# Fitting an antibody to the mixed surface of Paramecium ATG5

A surface that mixes oily side chains with acids and bases poses an awkward chemical problem. Covering the oily parts pays, but nearby charges may lose their water and need partners in return. Here that surface belongs to an autophagy protein ATG5 UblB domain-containing protein from Paramecium, and the binder is an antibody Fv.

Target sequence, possibly a single domain: MDDLSTIVEPISTLQKITFGEKFAEYQVLRCNHPGFLPLIIQIEALITGGCQMWFKMYLHQEILVGHLRDFLRKMLQNRFANIAQYKDNIALVVSDFIIIKFDVPLNEIYQKKAEKDGWLYITIAYDYQK

Starting design: VH: EVQLVESGGGLVQPGKSLKLSCEASGFTFSSSNMHWVRQAPGRGLESVAYIFFNGISTKYADAVKGRFTVSRDNAKNLLFLQMNILKSEDTAMYYCARLRDDKQYWGQGTMVTVSS VL: DIQMTQSPSSLPASLGDRVTINCQASQDIDKYLNWYQQKPGKAPKLLIYYANRLADGVPSRFSGSGSGRDSSFTISSLESEDIGSYYCQQVEDLPLTFGPGTKLEIK

Predicted structure:
């Protein structure tokens, strides 16, 4: 499944999607593709060079978190060329906490941190540690 | 510039109710998870409540479950804490906070005193 | 809720001392533990997250270690600006919980 949508939207459009709409999409995904997990990726304005943005992904539950990070880093570099200097300075934030463990399957984070609507919310932020 | 400004504190009798507000500016409030944290005079910090950015999930400390309700109005950049059945143990400075590991924002606090 | 303890509750120390504060959780929290400094009359300031990572702008004399149930916080050489209260906080599970605090005083 190609989980990467070409649609990256302003964060304000995420706020318009109801709980029921997100939960229904999760249920359809789980019914049709039970090994896949729905993610909402939020991109902070420093990374986009403009406003905060978001997109959704559907990824296999066994993908390693480090592979997701590397994919996101490359995707951001390709989509937001003016931020190439940030490719080594991004952090993944889930439920306010920076992800430090990258050698674990996505499902490990999803089971602990997914929200009640069935979605795992990940924020891509600038990593101030560098 | 980021600001979190709490209001609604004051002196209240045990068993009564009080509603705190927090007004946010300088960051995208509607995509931020928010917390209420309190500190009794001369005492340590205590988490009170948590609310997810779109309001679908809340969590409470055991000491306040069933009595306190956190809510938010993203259109107005407001966070609320409804405090019912107040006890003397609830006397504290109440902080509104965004507690992300990469960048935290704290308000100045609003004082709630529960005394007969 | 996850219960947090700290020791000592009060710590008098001299400038230049190595200072260590301990924190214990009621269950395994892995390295999901933060350390805060609070000056009188001010909101807390994050110093350490994920047990051993310095927050942005925090001097290198501050450090943290530990995992599981036991963590510690160290100031390698105490400076006068370091007086205040120090709190650990578990961030493994909601609601987040703080330790009771350690008051650091210059003697």
């Amino acid at each position: 499944m190609d989980d990467l949508s070409t649609i990256v939207e302003p964060i304000s459009t995420l706020q318009k999607i109801t709980f029921g709409e997100k939960f229904a999409e999760y249920q359809v995904l789980r019914c049709n593709h039970p090994g896949f997990l729905p993610l909402i990726i939020q991109i902070e304005a420093l990374i986009t060079g403009g406003c905060q943005m978001w997109f959704k992904m559907y990824l296999h539950q066994e993908i390693l978190v480090g592979h997701l990070r590397d994919f996101l880093r490359k995707m951001l570099q390709n989509r937001f060329a003016n931020i190439a200097q940030y490719k080594d300075n991004i952090a993944l934030v889930v439920s306010d906490f920076i992800i430090i463990k990258f050698d674990v399957p996505l499902n490990e984070i999803y089971q602990k941190k997914a929200e009640k609507d069935g979605w795992l919310y990940i924020t891509i932020a600038y990593d101030y540690q560098k | 510039e980021v600001q979190l400004v709490e209001s609604g504190g004051g002196l209240v009798q045990p068993g009564k109710s009080l509603k705190l507000s927090c007004e946010a500016s300088g960051f995208t409030f509607s995509s931020s998870n928010m917390h209420w944290v309190r500190q009794a005079p001369g005492r340590g910090l205590e988490s009170v409540a948590y609310i997810f950015f779109n309001g679908i999930s809340t969590k409470y400390a055991d000491a306040v479950k069933g009595r306190f309700t956190v809510s938010r109005d993203n259109a107005k950049n407001l966070l609320f804490l409804q405090m019912n059945i107040l006890k003397s143990e609830d006397t504290a400075m109440y902080y509104c906070a965004r507690l992300r590991d990469d960048k935290q924002y704290w308000g100045q606090g609003t004082m709630v005193t529960v005394s007969s | 809720d996850i219960q947090m303890t700290q020791s000592p509750s009060s710590l008098p120390a001299s400038l230049g001392d190595r200072v260590t504060i301990n924190c214990q959780a009621s269950q395994d929290i892995d390295k999901y533990l933060n350390w805060y400094q609070q000056k009188p009359g001010k909101a807390p300031k994050l110093l350490i997250y994920y047990a051993n990572r310095l927050a942005d702008g925090v001097p290198s004399r501050f450090s943290g270690s530990g995992s599981g149930r036991d963590s510690s916080f160290t100031i390698s050489s105490l400076e006068s600006e370091d007086i205040g209260s120090y709190y650990c906080q578990q961030v493994e599970d909601l609601p987040l919980t703080f330790g009771p605090g350690t008051k650091l005083e210059i003697k």

Numbering runs sequentially along each chain, rather than by an antibody scheme. All structures and outcomes here are computed, with a predicted interface score standing in for any experiment. Each mutant is built on, and compared with, the best design so far: the incumbent.

## VH F52W and VL A55V

Problem: What comes of enlarging a side chain in each of CDR-H2 and CDR-L2?

Solution: Computed binding goes down sharply. In the incumbent, VH F52 rests against target E115 and Y121, while VL A55 only grazes target Q129. The mutant cannot be placed reliably. Tryptophan may be too bulky, but either mutation could be responsible.

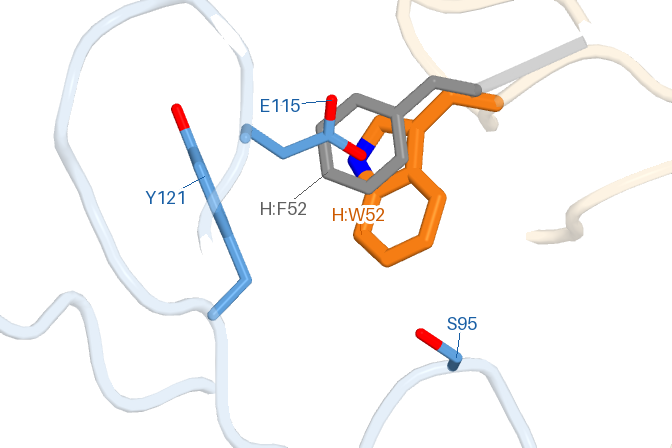
VH F52W beside target S95, E115 and Y121, with the old side chain gray, the new one orange and target residues blue. Only one of the repeated predictions is pictured each time, with dashes for its possible hydrogen bonds; the text goes by what most predictions agree on, which may be fewer bonds.

## VL Y32N

Problem: How does a small amide compare with an aromatic ring in CDR-L1?

Solution: Predicted affinity rises, and VL Y32N joins the incumbent. Neither tyrosine nor asparagine keeps a stable contact with the target here, so the contacts leave the gain unexplained.

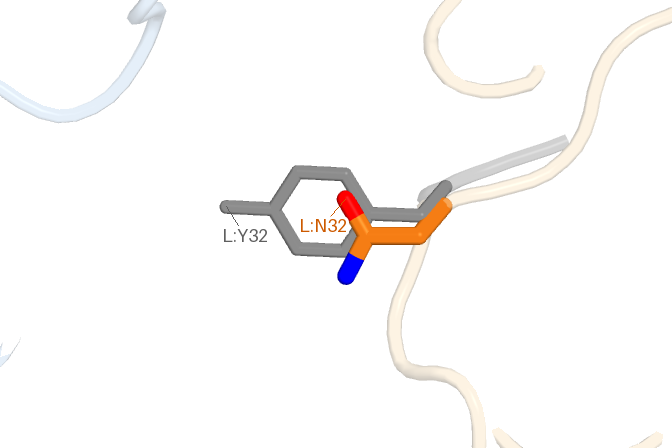
VL Y32N, with no target residue near enough to draw.

## VH Y50I and VH S57V

Problem: What do two branched hydrophobic residues do in CDR-H2?

Solution: The mutant is inferior by the score. VH V57 packs against target E115 and Y121, where serine only brushed E115 and K116. However, VH I50 gives up tyrosine's light touch on target D96 and E115, and VH F53 loses target L14. The new packing apparently fails to offset the changes around it.

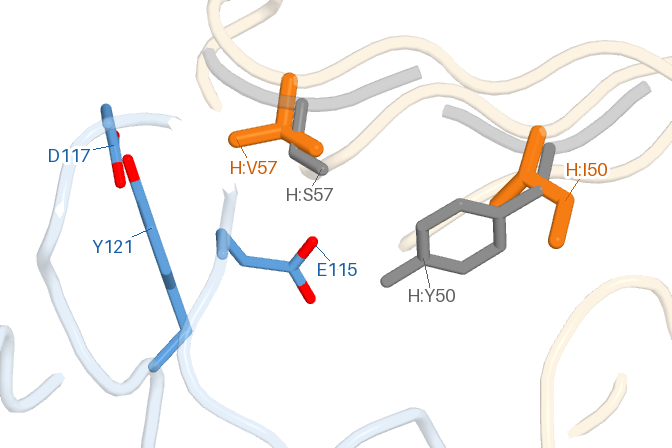
VH S57V and Y50I near target E115, D117 and Y121, with the old binder laid onto the new pose.

## VH F52Q and VH S57Y

Problem: Can CDR-H2 give up a ring at one position and take one on at another?

Solution: The calculation strongly disfavors this pair. No trustworthy pose emerges to replace the packing of VH F52 on target E115 and Y121. Both replacements of F52 suggest that phenylalanine fits particularly well, though each comes with a second mutation.

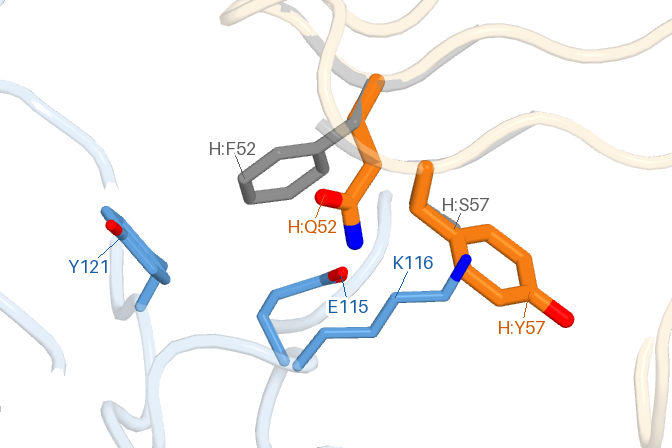
VH F52Q and S57Y, laid onto the earlier design's pose, near target E115, K116 and Y121.

## VH R100N

Problem: What happens when a long, positive side chain in CDR-H3 becomes short and neutral?

Solution: Predicted affinity falls steeply. VH R100 forms a salt bridge with target E44 and lies against V93 and D96, whereas asparagine keeps only the D96 packing. This lone mutation suggests that the acidic patch needs a positive charge with enough reach.

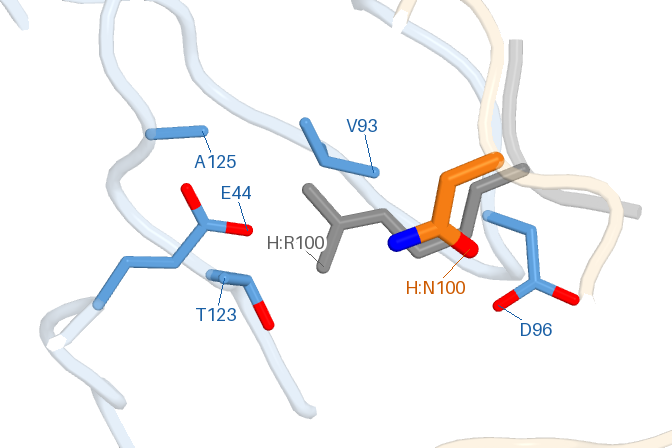
VH R100N among target E44, V93, D96, T123 and A125.

## VL D30N

Problem: Does it matter whether this CDR-L1 residue is an acid or an amide?

Solution: Computed binding goes down. The salt bridge from VL D30 to target K101 dwindles to a glancing contact. Asparagine has nearly the shape of aspartate, so the missing charge is the likely cause.

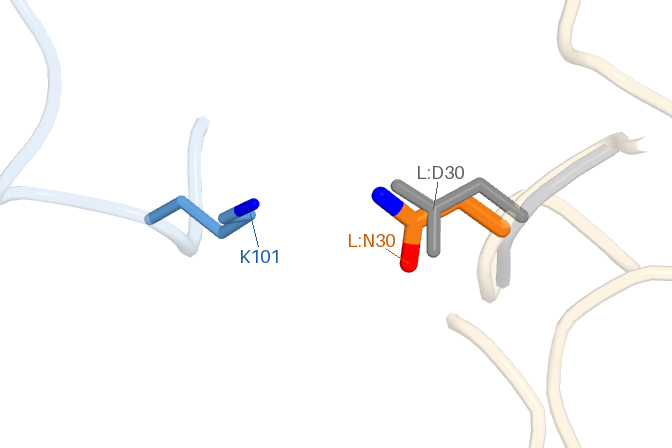
VL D30N beside target K101.

## VH N54V and VH I56W

Problem: How does CDR-H2 fare with more hydrophobic surface?

Solution: Predicted affinity is essentially unchanged, and the incumbent stays. VH W56 retains isoleucine's contacts with target F19 and D117 and spreads onto T18 and K22. VH V54, like the asparagine it replaces, only skims the target. A broader footprint brings this pair no net benefit.

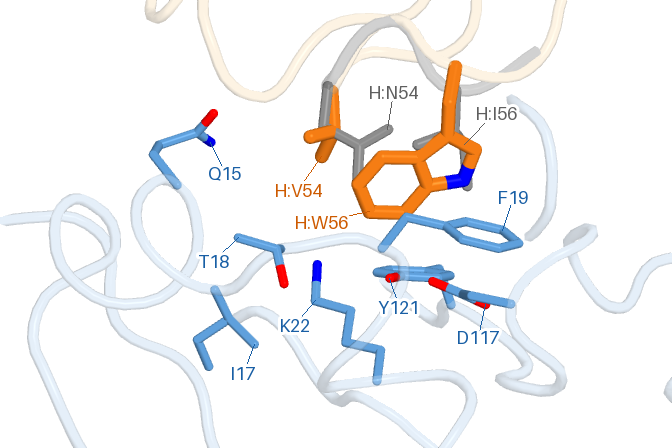
VH I56W and N54V near target Q15, T18, F19, K22, D117 and Y121.

## VH F53Y and VL A55F

Problem: What follows from adding a hydroxyl in CDR-H2 and a ring in CDR-L2?

Solution: This mutant is disfavored by the calculation. VH Y53 still packs on target Y121 but loses phenylalanine's contact with the helix residue L14. VL F55 engages target Q129 as faintly as alanine does. The hydroxyl may sit poorly near that leucine, although its effect is not isolated.

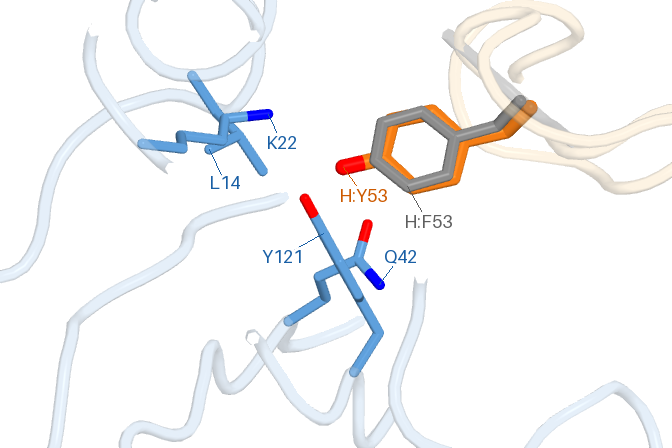
VH F53Y near target L14, K22, Q42 and Y121.

## VH N54D and VH D101Q

Problem: What if CDR-H2 gains an acid while CDR-H3 loses one?

Solution: Computed binding goes up, and both mutations enter the incumbent. VH Q101 preserves aspartate's hydrogen bonds to the backbone of target D96 and I98, and its packing on F97 and I98. VH H35 replaces VH N33 as a hydrogen-bond partner of target D96.

VH D54 lands near the like charge of target D117, which hardly looks helpful. Removing a charge beside hydrophobic residues may be the benefit, but the two mutations are not separated.

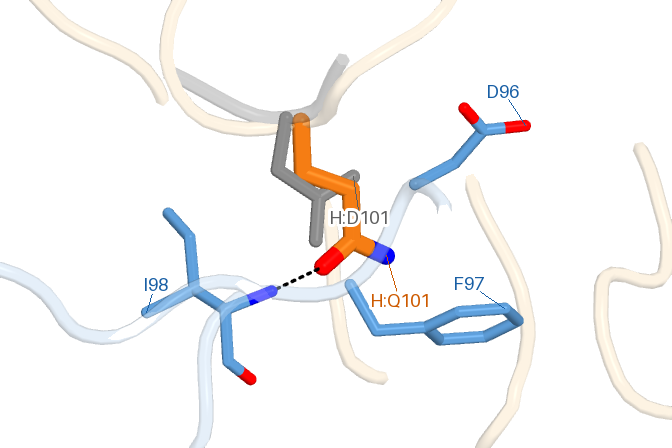
VH D101Q beside target D96, F97 and I98.

## VH L99M and VL E92Y

Problem: How do a methionine in CDR-H3 and a tyrosine in CDR-L3 perform together?

Solution: The mutant is far inferior by the score. VL E92's salt bridge to target K112 gives way to a hydrogen bond and packing from tyrosine, plus a backbone hydrogen bond to K113. VH M99, like leucine, scarcely reaches target D96. Losing the charge pair may outweigh the additions, though VH contacts also rearrange.

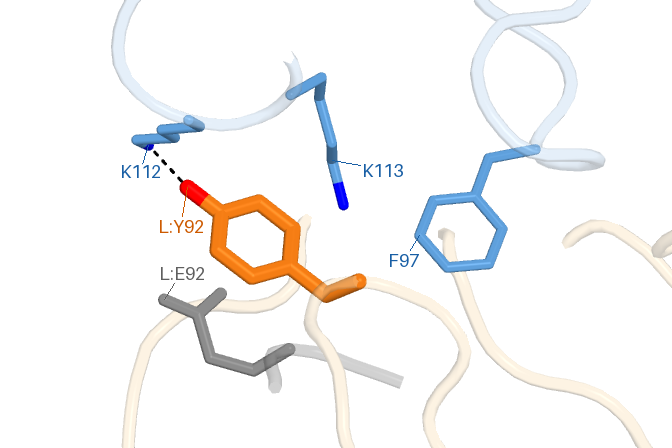
VL E92Y near target F97, K112 and K113.

## VH L99F and VL N32D

Problem: What do a ring in CDR-H3 and an extra acid in CDR-L1 bring?

Solution: Predicted affinity falls a long way. VH F99 only brushes target D96 and F97, and VL residue 32 trades a faint contact with target K112 for one with I98. The pose shifts, breaking VH hydrogen bonds to target Q52 and D96. Added bulk or an acid near hydrophobic surface could be the trouble.

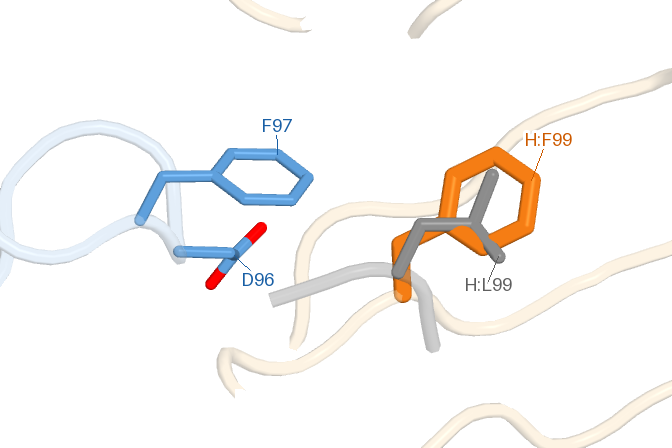
VH L99F beside target D96 and F97.

## VH S31T and VH D102N

Problem: What is the effect of conservative swaps in CDR-H1 and CDR-H3?

Solution: Computed binding goes down. VH T31 keeps serine's packing on target I11 but drops its hydrogen bond to Q52. VH N102 removes a like-charge encounter with target E44, yet loosens the packing on I98. Any electrostatic relief seems too small to cover the losses.

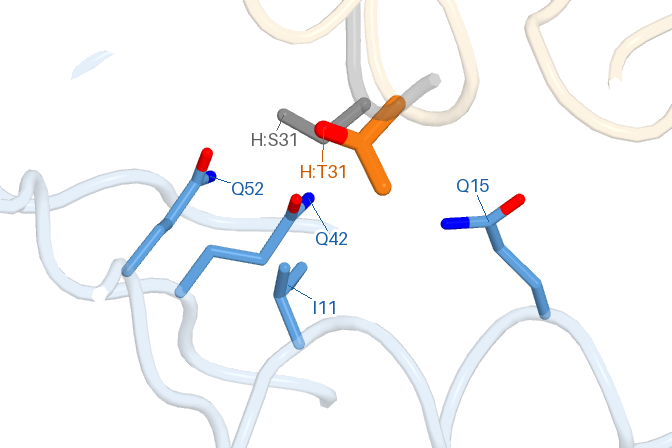
VH S31T near target I11, Q15, Q42 and Q52.

## VH S31Q and VH Q101V

Problem: What if CDR-H1 gains a glutamine and CDR-H3 swaps one for valine?

Solution: The pair is heavily disfavored by the calculation. VH Q31 packs on target I11 and Q15 but lacks the Q52 hydrogen bond. VH V101 retains only the I98 packing, losing F97 and the hydrogen bonds to the target's backbone. Valine, branched close to the main chain, may fit badly here, though position 31 could share the cost.

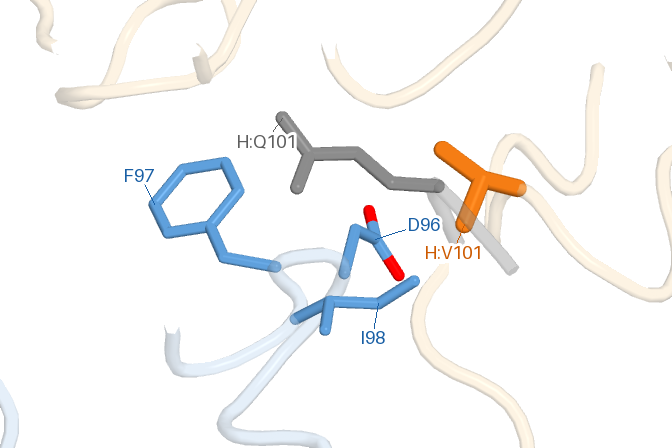
VH Q101V beside target D96, F97 and I98.

## VH R100K and VL K31E

Problem: How does exchanging bases in CDR-H3 combine with reversing a charge in CDR-L1?

Solution: This mutant is superior by the score and becomes the incumbent. VH K100 keeps the salt bridge to target E44 and the packing on D96. VL E31 forms a salt bridge with target K101, where lysine has no lasting contact.

The pose also shifts: VH L99 settles on target F97, VH Q101 reaches V93, and VH N33 regains D96 as the Q52 hydrogen bonds disappear. Better charge matching is a plausible explanation, but the credit belongs to the pair.

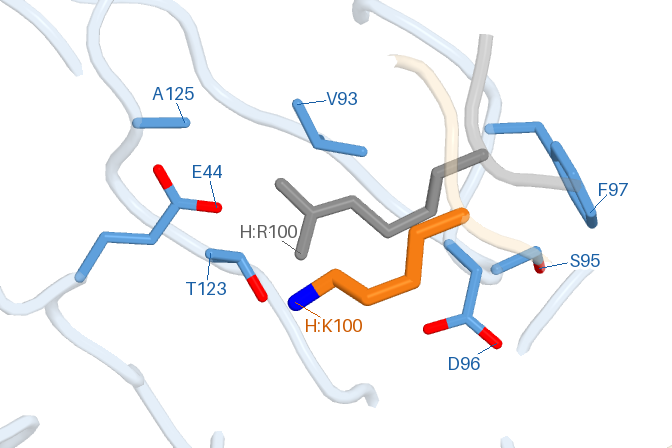
VH R100K near target E44, V93, D96 and F97.

## VH L99M

Problem: What does this CDR-H3 methionine do on its own?

Solution: Computed binding holds about level, so the incumbent keeps leucine. Both hydrophobic side chains pack on target F97. That points toward VL E92Y as the cause of the earlier paired loss, although the background and pose have since changed.

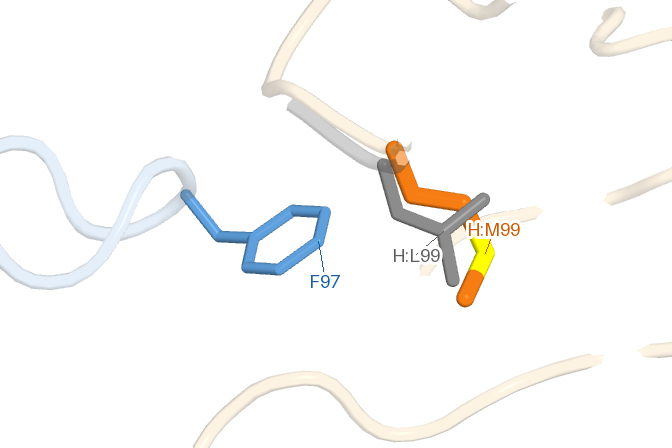
VH L99M beside target F97.

## VH N33D and VL N32S

Problem: What happens when the first CDR of each chain gives up an asparagine?

Solution: Predicted affinity falls sharply. VH N33 hydrogen-bonds to target D96, whereas aspartate confronts it with a like charge. VL N32 packs on target I98 in the incumbent's pose, and serine loses that contact. Repulsion and lost packing may both contribute.

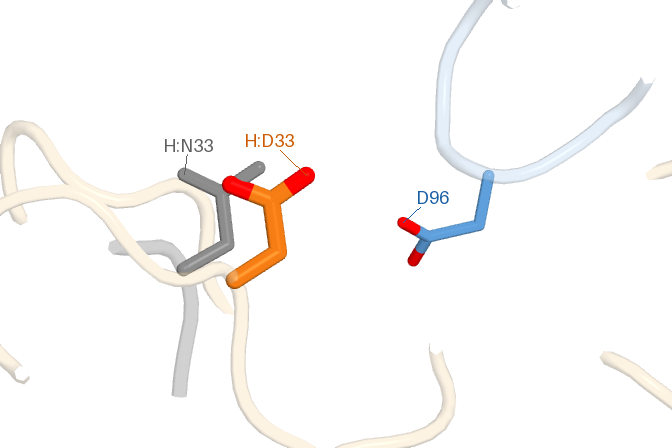
VH N33D beside target D96.

## VH Q101S

Problem: How does a smaller polar side chain fare at this CDR-H3 position?

Solution: Computed binding goes down by a wide margin. VH S101 keeps the backbone hydrogen bond with target D96 but loses glutamine's packing on V93 and F97. The salt bridge from VL E31 to target K101 also disappears. Serine is probably too short to fill the space and steady the pose.

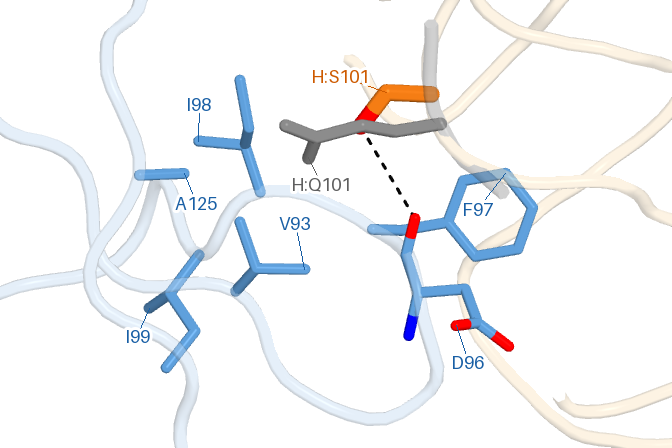
VH Q101S near target V93, D96, F97 and I98.

## The resulting design

The best design overall carries VH N54D, R100K and D101Q with VL K31E and Y32N. It is far superior to the start by the score, and its predicted interface is confident.

Final design: VH: EVQLVESGGGLVQPGKSLKLSCEASGFTFSSSNMHWVRQAPGRGLESVAYIFFDGISTKYADAVKGRFTVSRDNAKNLLFLQMNILKSEDTAMYYCARLKQDKQYWGQGTMVTVSS VL: DIQMTQSPSSLPASLGDRVTINCQASQDIDENLNWYQQKPGKAPKLLIYYANRLADGVPSRFSGSGSGRDSSFTISSLESEDIGSYYCQQVEDLPLTFGPGTKLEIK

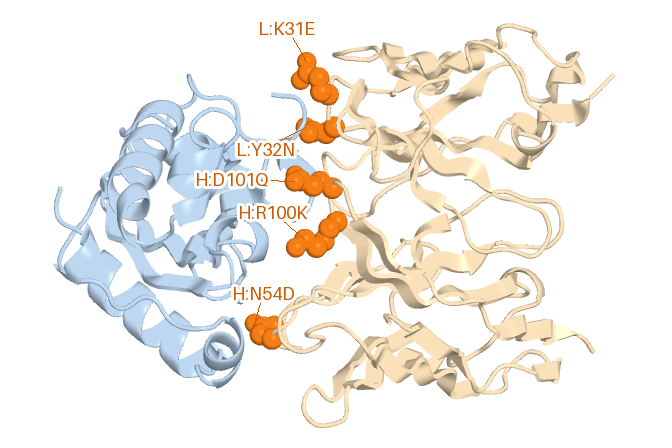
The whole final complex, with the target pale blue, the binder pale orange and side chains that differ from the start as orange spheres.

## What this target wants

The predictions favor a CDR-H3 that pairs a long positive side chain at VH 100 with target E44, and fits glutamine at VH 101 against target V93 and F97. Leucine or methionine at VH 99 also covers F97, joined in the final design by VL V91 and L96.

Around that center, the favored designs keep phenylalanines at VH 52 and 53 against target Y121, a neutral hydrogen-bonding residue at VH 33 for target D96, and asparagine at VL 32. They place acids at VL 30 and 31 near target K101 and retain glutamate at VL 92. Several of these preferences rest on paired mutations and remain tentative.

The calculations argue against neutralizing salt bridges, shrinking VH 101 to serine and, less certainly, putting an acid at VH 33. They also give little reason to add bulk merely to touch more of the target.